Engineer: The target is ClpS, the ATP-dependent Clp protease adapter protein from Vibrio parahaemolyticus serotype O3:K6, and the binder is a 75-residue minibinder.

Target: MSKNFEWVTPDSDLLERESTKVQPPKLYNVVLNNDDYTPMDFVIEVLERFFSHDIDKATQIMLKVHYEGKAVCGTYSAEIAETKVAQVTMYARENEHPLLCTMEQA

Starting binder: GEEEVEAEVRRWERAQIVAKLDEIFKALGLKSEGWMVTLSREQYEEIMRQHKAFMKAMEERVAAYREEARRRLGQ

Predicted structure:
Amino acid sequence: MSKNFEWVTPDSDLLERESTKVQPPKLYNVVLNNDDYTPMDFVIEVLERFFSHDIDKATQIMLKVHYEGKAVCGTYSAEIAETKVAQVTMYARENEHPLLCTMEQA
Amino acid sequence: GEEEVEAEVRRWERAQIVAKLDEIFKALGLKSEGWMVTLSREQYEEIMRQHKAFMKAMEERVAAYREEARRRLGQ
């Protein structure tokens, strides 16, 4: 199927009209998952370092992971969420912790 | 410098929070060694309540610790 929206009138007026049909960008939740082995102080540090939470909020999120089995640490574009998951995963493994960080569409 | 002071304060404060949580866990009959343990709703609500109260009480302790860290680190 031809997508001729660009060629019809490529001037600024047409481009403005075409932009109104763009779907909003999808957002993703970055999630920490509970386990029986990762120390509480490590989880608090992760939340402070990679998600910019202050220590009180980081502790509350950590407690929520304990209670609900997982908790949202932040919400980002797909590319940023992927980066956060990779950074946290690498940091946890470097410190020999099994902490599971995942992402899911918000 | 001030950056070093803040790093020490953050490490100390995190240690105080975990120590308090271990104390709360023990009082609730939960064995904790700083590990992520699964909580019931009742345990979670009580722990959260005590944590929030502890954070309020910690404000003066953090300020005092920061001043001491400044003196030790020559700030």
């Amino acid at each position: 199927m031809s997508k001729n929206f660009e060629w019809v009138t490529p001037d600024s007026d047409l481009l403005e009209r075409e932009s109104t049909k763009v779907q909003p960008p999808k957002l993703y939740n970055v999630v920490l998952n509970n386990d029986d082995y990762t120390p509480m102080d490590f989880v608090i540090e992760v939340l402070e370092r990679f998600f910019s939470h202050d220590i009180d909020k980081a502790t509350q999120i950590m407690l929520k992971v304990h209670y609900e089995g997982k908790a949202v640490c932040g919400t980002y574009s797909a590319e940023i969420a992927e980066t956060k998951v990779a950074q946290v995963t690498m940091y946890a493994r470097e410190n020999e912790h099994p902490l599971l960080c995942t992402m899911e569409q918000a | 410098g001030e950056e070093e002071v803040e790093a020490e304060v953050r490490r100390w404060e995190r240690a105080q929070i975990v120590a308090k949580l271990d104390e709360i866990f023990k009082a609730l009959g939960l064995k904790s060694e700083g590990w992520m343990v699964t909580l019931s709703r009742e345990q979670y609500e009580e722990i959260m309540r005590q944590h929030k109260a502890f954070m309020k009480a910690m404000e003066e302790r953090v300020a005092a610790y920061r001043e001491e860290a400044r003196r030790r680190l020559g700030q």

Where is the site?

Analyst: It spans the target's loop from Asn34 to Pro39 and helical residues between Met40 and Tyr67. The binder meets it with two helices and their connecting loop. All structures and outcomes here are computational estimates, and none has been measured. Each mutant is compared with the parent, the best design so far.

Engineer: Is binding stronger or weaker with S40N?

Analyst: Stronger, by prediction, so this becomes the parent. Serine and asparagine in this binder loop position both only graze target Tyr67, which leaves the gain unexplained.

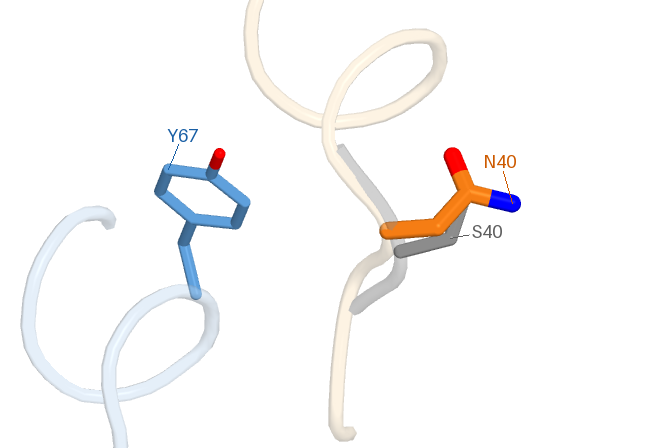
S40N beside target Tyr67, with the old side chain gray, the new one orange and target residues blue. Dashes in these pictures mark polar contacts in a single prediction; only those that persist from model to model count as bonds in the text.

Engineer: Up, down or flat after Y44W?

Analyst: Predicted flat, so the parent stays. Either ring on the binder's second helix lies against target Leu63, Lys64 and Tyr67, and the larger one finds no new partner.

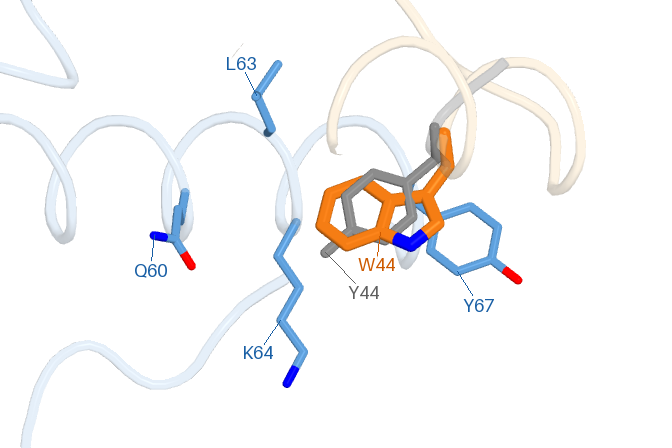
Y44W with target Gln60, Leu63, Lys64 and Tyr67.

Engineer: Is V18Y worth synthesizing for tighter binding?

Analyst: Likely, though the predicted gain is slight. It carries forward. This first-helix position trades target Met40 for Ile44 and keeps Asp41. Neighboring contacts both form and break, so the cause is uncertain.

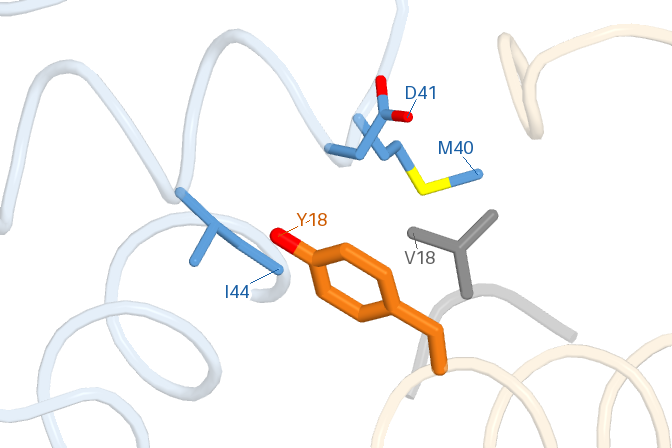
V18Y with target Met40, Asp41 and Ile44.

Engineer: Does H51Y impair binding?

Analyst: No, modelled binding is about equal, and histidine stays. From the second helix, both side chains hydrogen-bond to target Asp56 and touch Thr59. Tyrosine also reaches target Gln60, without evident benefit.

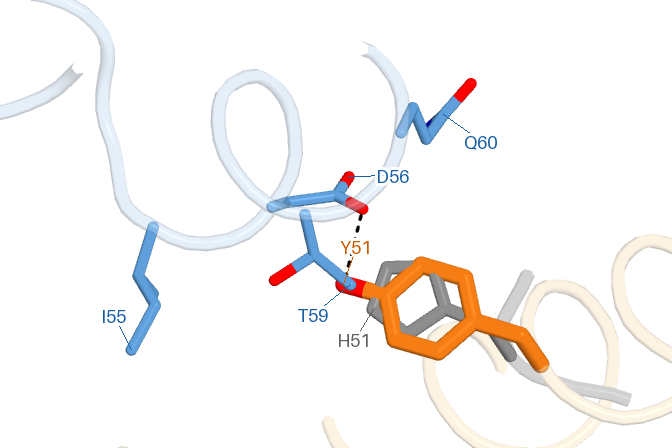
H51Y with target Ile55, Asp56, Thr59 and Gln60.

Engineer: What does R41K do to binding?

Analyst: Nothing notable is predicted, so the parent stands. Both long, positive side chains rest against target Tyr67 from the second helix.

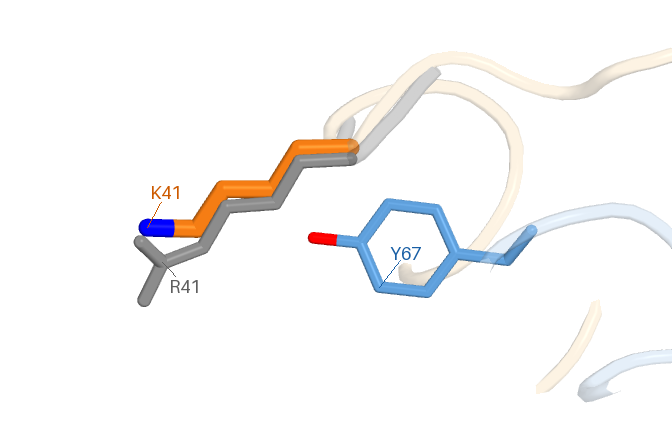
R41K beside target Tyr67.

Engineer: Stronger or weaker with V37N?

Analyst: Neither, as computed, and valine stays. This loop position loses its backbone hydrogen bond to target His66, but binder Met36 gains one, which may compensate.

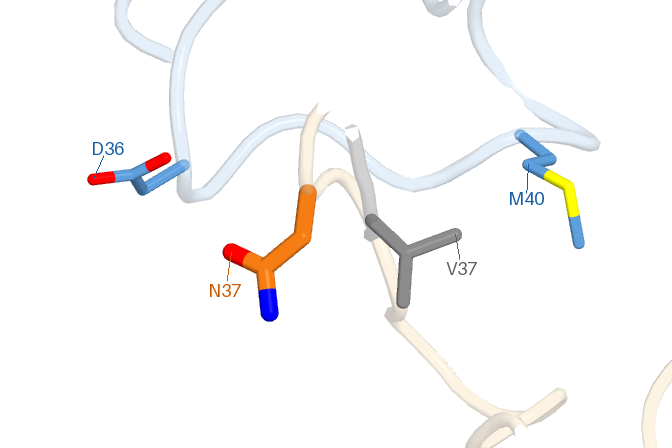
V37N with target Asp36 and Met40.

Engineer: Does binding go up, down or stay flat after F25Y/W35R?

Analyst: Up, in the prediction, and both swaps carry forward. On the first helix, Tyr25 keeps phenylalanine's contacts with target Met40 and Leu63, and adds packing and a hydrogen bond to His66, a bond its hydroxyl makes possible. In the binder loop, Arg35 lies against target Tyr37, whereas tryptophan only brushes Met40 and His66. The swaps come together, so neither gets sole credit.

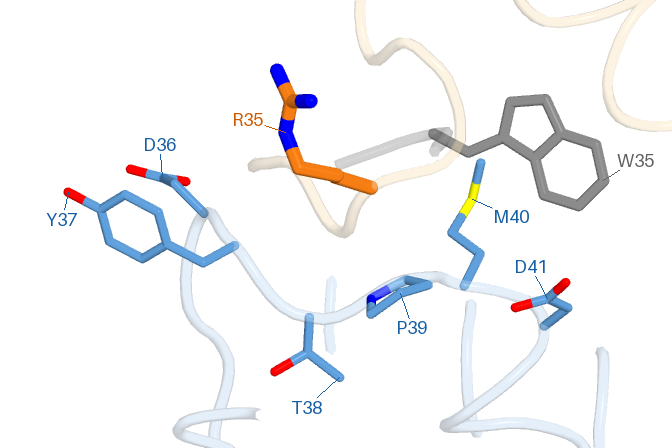
W35R with target Asp36 through Asp41.

Engineer: On this parent, is R41K worth making?

Analyst: Probably not, since predicted binding is unchanged. Lysine again just reproduces the contact with target Tyr67, and arginine stays.

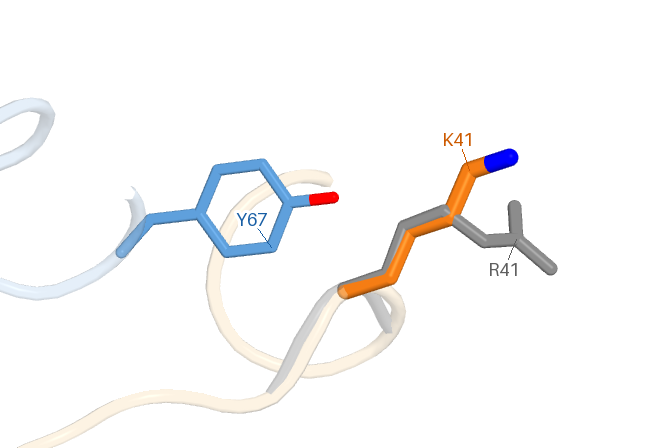
R41K next to target Tyr67.

Engineer: Does T38H hurt binding?

Analyst: No, it is predicted to hold level, and the parent stays. Threonine in the binder loop hardly reaches the target, while histidine touches and hydrogen-bonds to target Asn34. Binder Met36 loses target Met40 and Met62, however, perhaps cancelling the benefit.

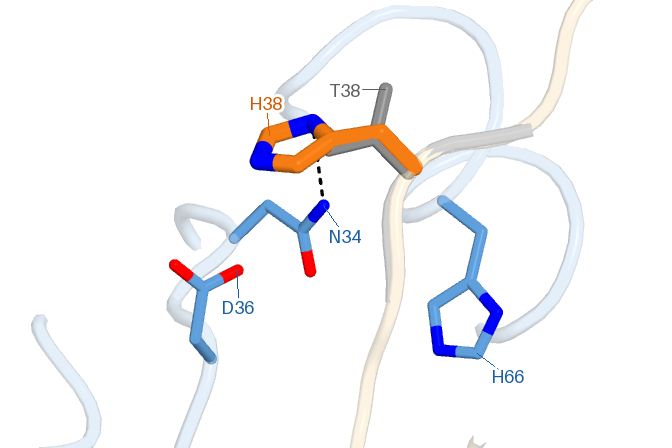
T38H with target Asn34, Asp36 and His66.

Engineer: What is the effect of L39F?

Analyst: It weakens predicted binding and is dropped. Leucine in the binder loop rests on target His66, and their backbones share a hydrogen bond. Phenylalanine adds target Leu63 and Tyr67 but loses that bond, and the one from binder Gly34 to target Met40 goes too. The ring may push the loop out of place.

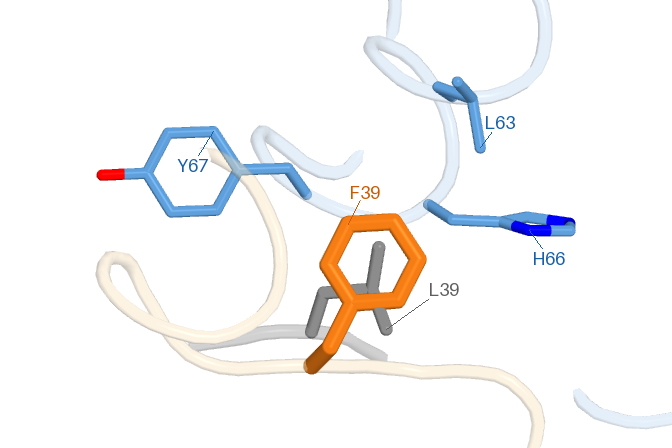
L39F with target Leu63, His66 and Tyr67.

Engineer: Is the M36T mutant stronger or weaker?

Analyst: Weaker, as modelled, so methionine stays. From the binder loop it reaches target Met40, Val43, Met62, Val65 and His66, a largely hydrophobic pocket, while its backbone bonds to Thr38. Threonine instead hydrogen-bonds to the target's loop backbone, which apparently cannot make up for the lost hydrophobic packing.

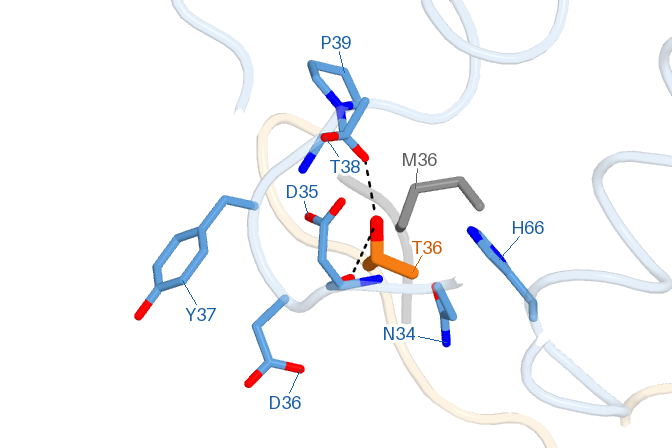
M36T with target Asn34 through Pro39, and His66.

Engineer: And G34W: up, down or flat?

Analyst: Flat by prediction, so glycine stays. This loop position keeps its backbone bond to target Met40, and tryptophan adds packing there. Binder Tyr25 loses target His66, though, and binder Arg35 loses target Tyr37, possibly an even trade.

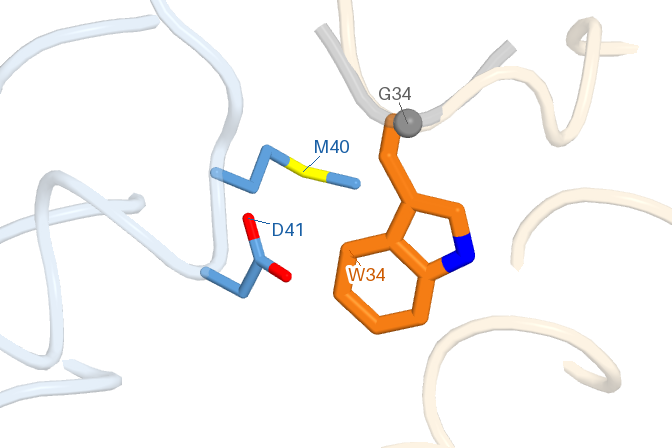
G34W with target Met40 and Asp41.

Engineer: Would Y18L be worth synthesizing?

Analyst: Probably not, as computed binding looks unchanged, and the parent stands. Leucine exchanges target Ile44 for Met40 and keeps Asp41. Binder Arg14 gains a salt bridge to target Asp41, while some loop contacts lapse.

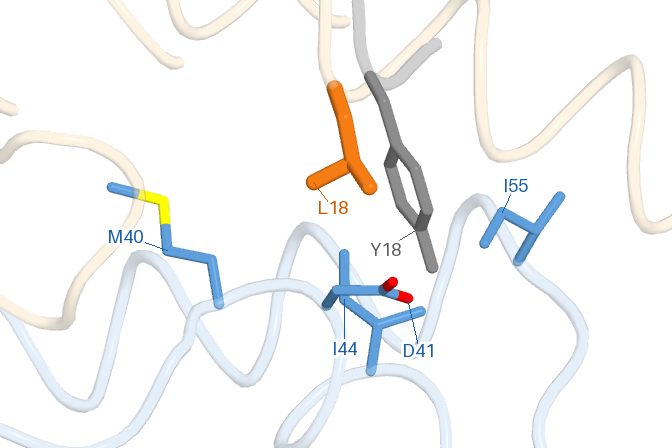
Y18L with target Met40, Asp41, Ile44 and Ile55.

Engineer: Does M36S impair binding?

Analyst: Yes, predicted binding suffers, and the swap is dropped. Like threonine, serine bonds to the backbone of target Asp35 and Thr38 but gives up Met40, Val43, Met62 and Val65. Short polar side chains seem unable to fill this pocket.

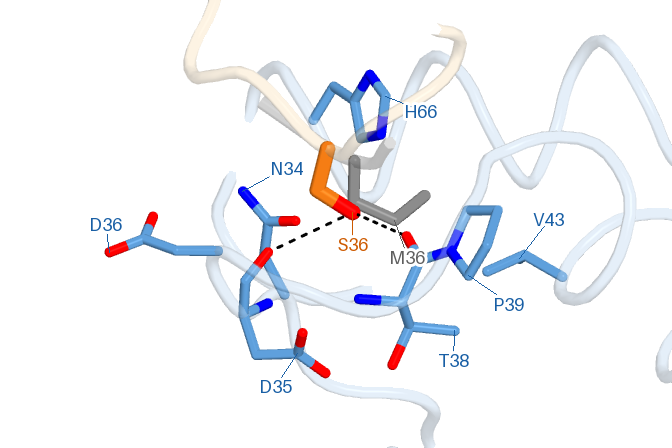
M36S with target residues including Asp35, Thr38, Val43 and His66.

Engineer: What does E13L/I47T do?

Analyst: Modelled binding holds steady, and neither swap is kept. On the first helix, leucine settles against target Ile55, which glutamate only skims. On the second, threonine preserves isoleucine's contact with target Leu63. Their separate effects could be small or opposed.

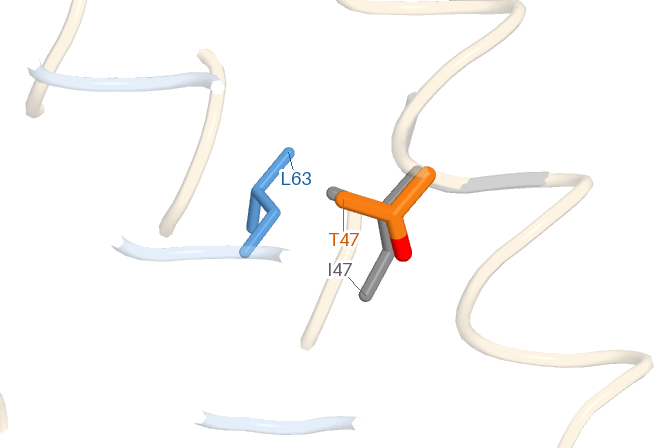
I47T beside target Leu63.

Engineer: Stronger or weaker for E13F/M36W?

Analyst: Far weaker, by prediction, and both swaps are dropped. Phenylalanine, like glutamate, only grazes target Ile55. Tryptophan makes no lasting contact with the target, so methionine's pocket packing and backbone bond disappear, and binder Gly34, Arg35 and Val37 lose contacts too. The rigid double ring is plausibly too bulky for the pocket, though neither swap is tested alone.

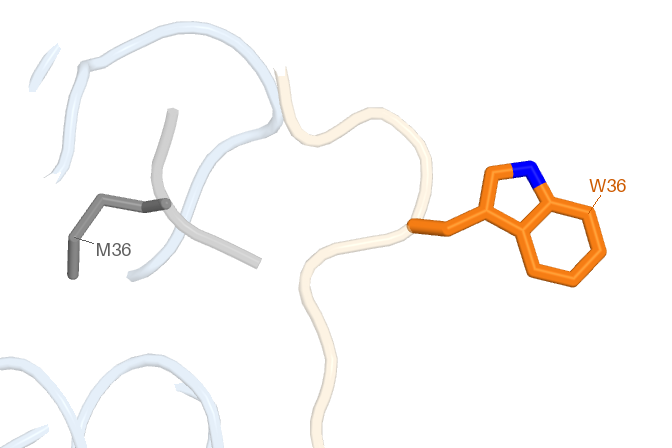
M36W, with the old binder laid onto the new pose and no target residue near enough to draw.

Engineer: Up, down or flat with R41K/H51Y?

Analyst: Flat, as computed, matching each swap alone, so the parent stays. Lysine retains target Tyr67, while tyrosine retains target Thr59 and the Asp56 hydrogen bond and adds Gln60.

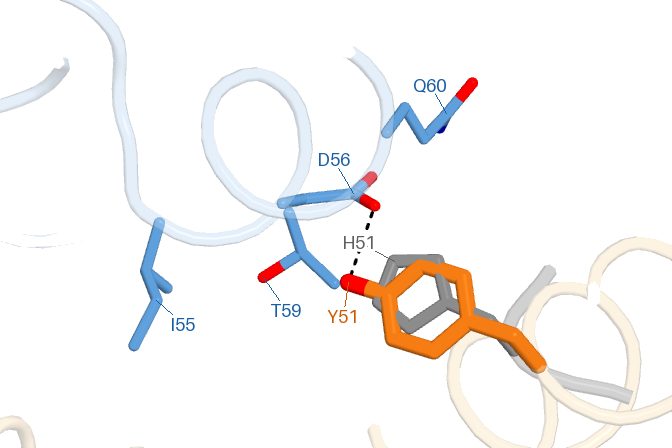
H51Y with target Ile55, Asp56, Thr59 and Gln60.

Engineer: Is L21F worth making for tighter binding?

Analyst: No, it is expected to bind worse, so leucine stays. On the first helix, leucine touches target Thr59, and phenylalanine adds Met40, Met62 and Leu63. But binder Tyr25 loses its packing against target Leu63 and His66, and binder Met36 its packing against target Thr38. The ring may gain its contacts by crowding its neighbors.

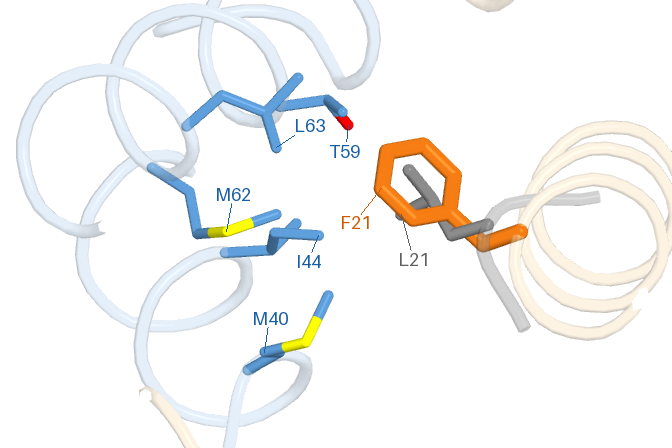
L21F with target Met40, Ile44, Thr59, Met62 and Leu63.

Engineer: Does Y18V impair binding?

Analyst: No, it slightly improves predicted binding and is kept. Valine gives up target Ile44 for Met40 and keeps Asp41, while binder Arg14 picks up target Ile44 and Glu45. The opposite swap is also a slight gain, on the parent without F25Y/W35R, so the preference may depend on the surroundings or be too small to resolve.

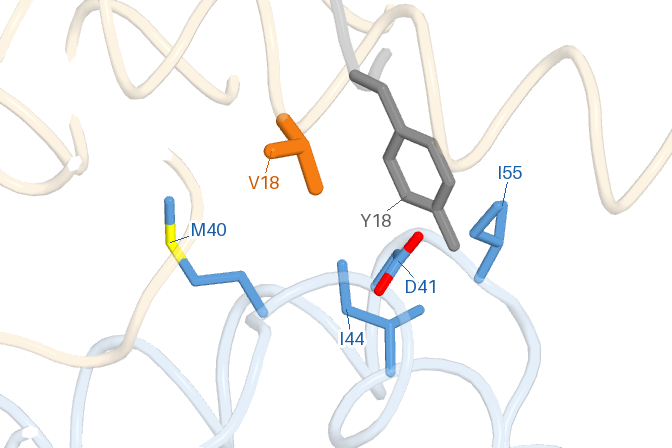
Y18V with target Met40, Asp41, Ile44 and Ile55.

Engineer: Which design is best overall?

Analyst: That last mutant, which differs from the start by F25Y/W35R/S40N. It is predicted to bind far better than the starting binder, and its interface is modelled with confidence.

Final binder: GEEEVEAEVRRWERAQIVAKLDEIYKALGLKSEGRMVTLNREQYEEIMRQHKAFMKAMEERVAAYREEARRRLGQ

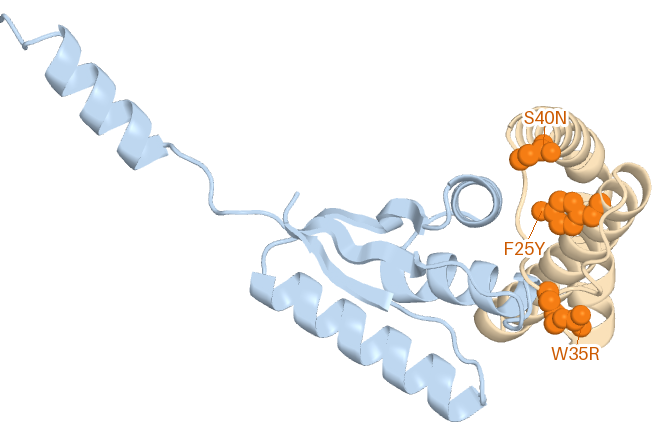
The final complex, with the target pale blue, the binder pale orange and the side chains that differ from the start as orange spheres.

Engineer: What does this target want from a binder?

Analyst: The predictions favor a loop that places a slender, flexible hydrophobic side chain, binder Met36, into the pocket lined by target Val43, Met62, Val65 and His66. Backbone hydrogen bonds from binder Gly34, Met36, Val37 and Leu39 appear to hold that loop in place. Binder Tyr25 and Arg35 are favored as a pair, one bonding to target His66 and the other lying against target Tyr37. Binder Asn40 is favored too, for no reason the contacts show.

The helices supply the surrounding contacts. On the first, binder Arg14 forms a salt bridge with target Glu48, while the aliphatic Ile17, Val18 and Leu21 cover target Ile55, Met40 and Leu63. On the second, an aromatic ring at binder position 44 lies over target Leu63, Lys64 and Tyr67, and a hydrogen-bonding ring at 51 meets target Asp56. Binder positions 18, 41, 44 and 51 accept the alternatives tried with little predicted change.

The predictions disfavor short polar side chains at binder position 36, probably tryptophan there too, and phenylalanine in place of binder Leu21 or Leu39. Extra contacts at one position seem to be worth little when they disturb the loop or its neighbors.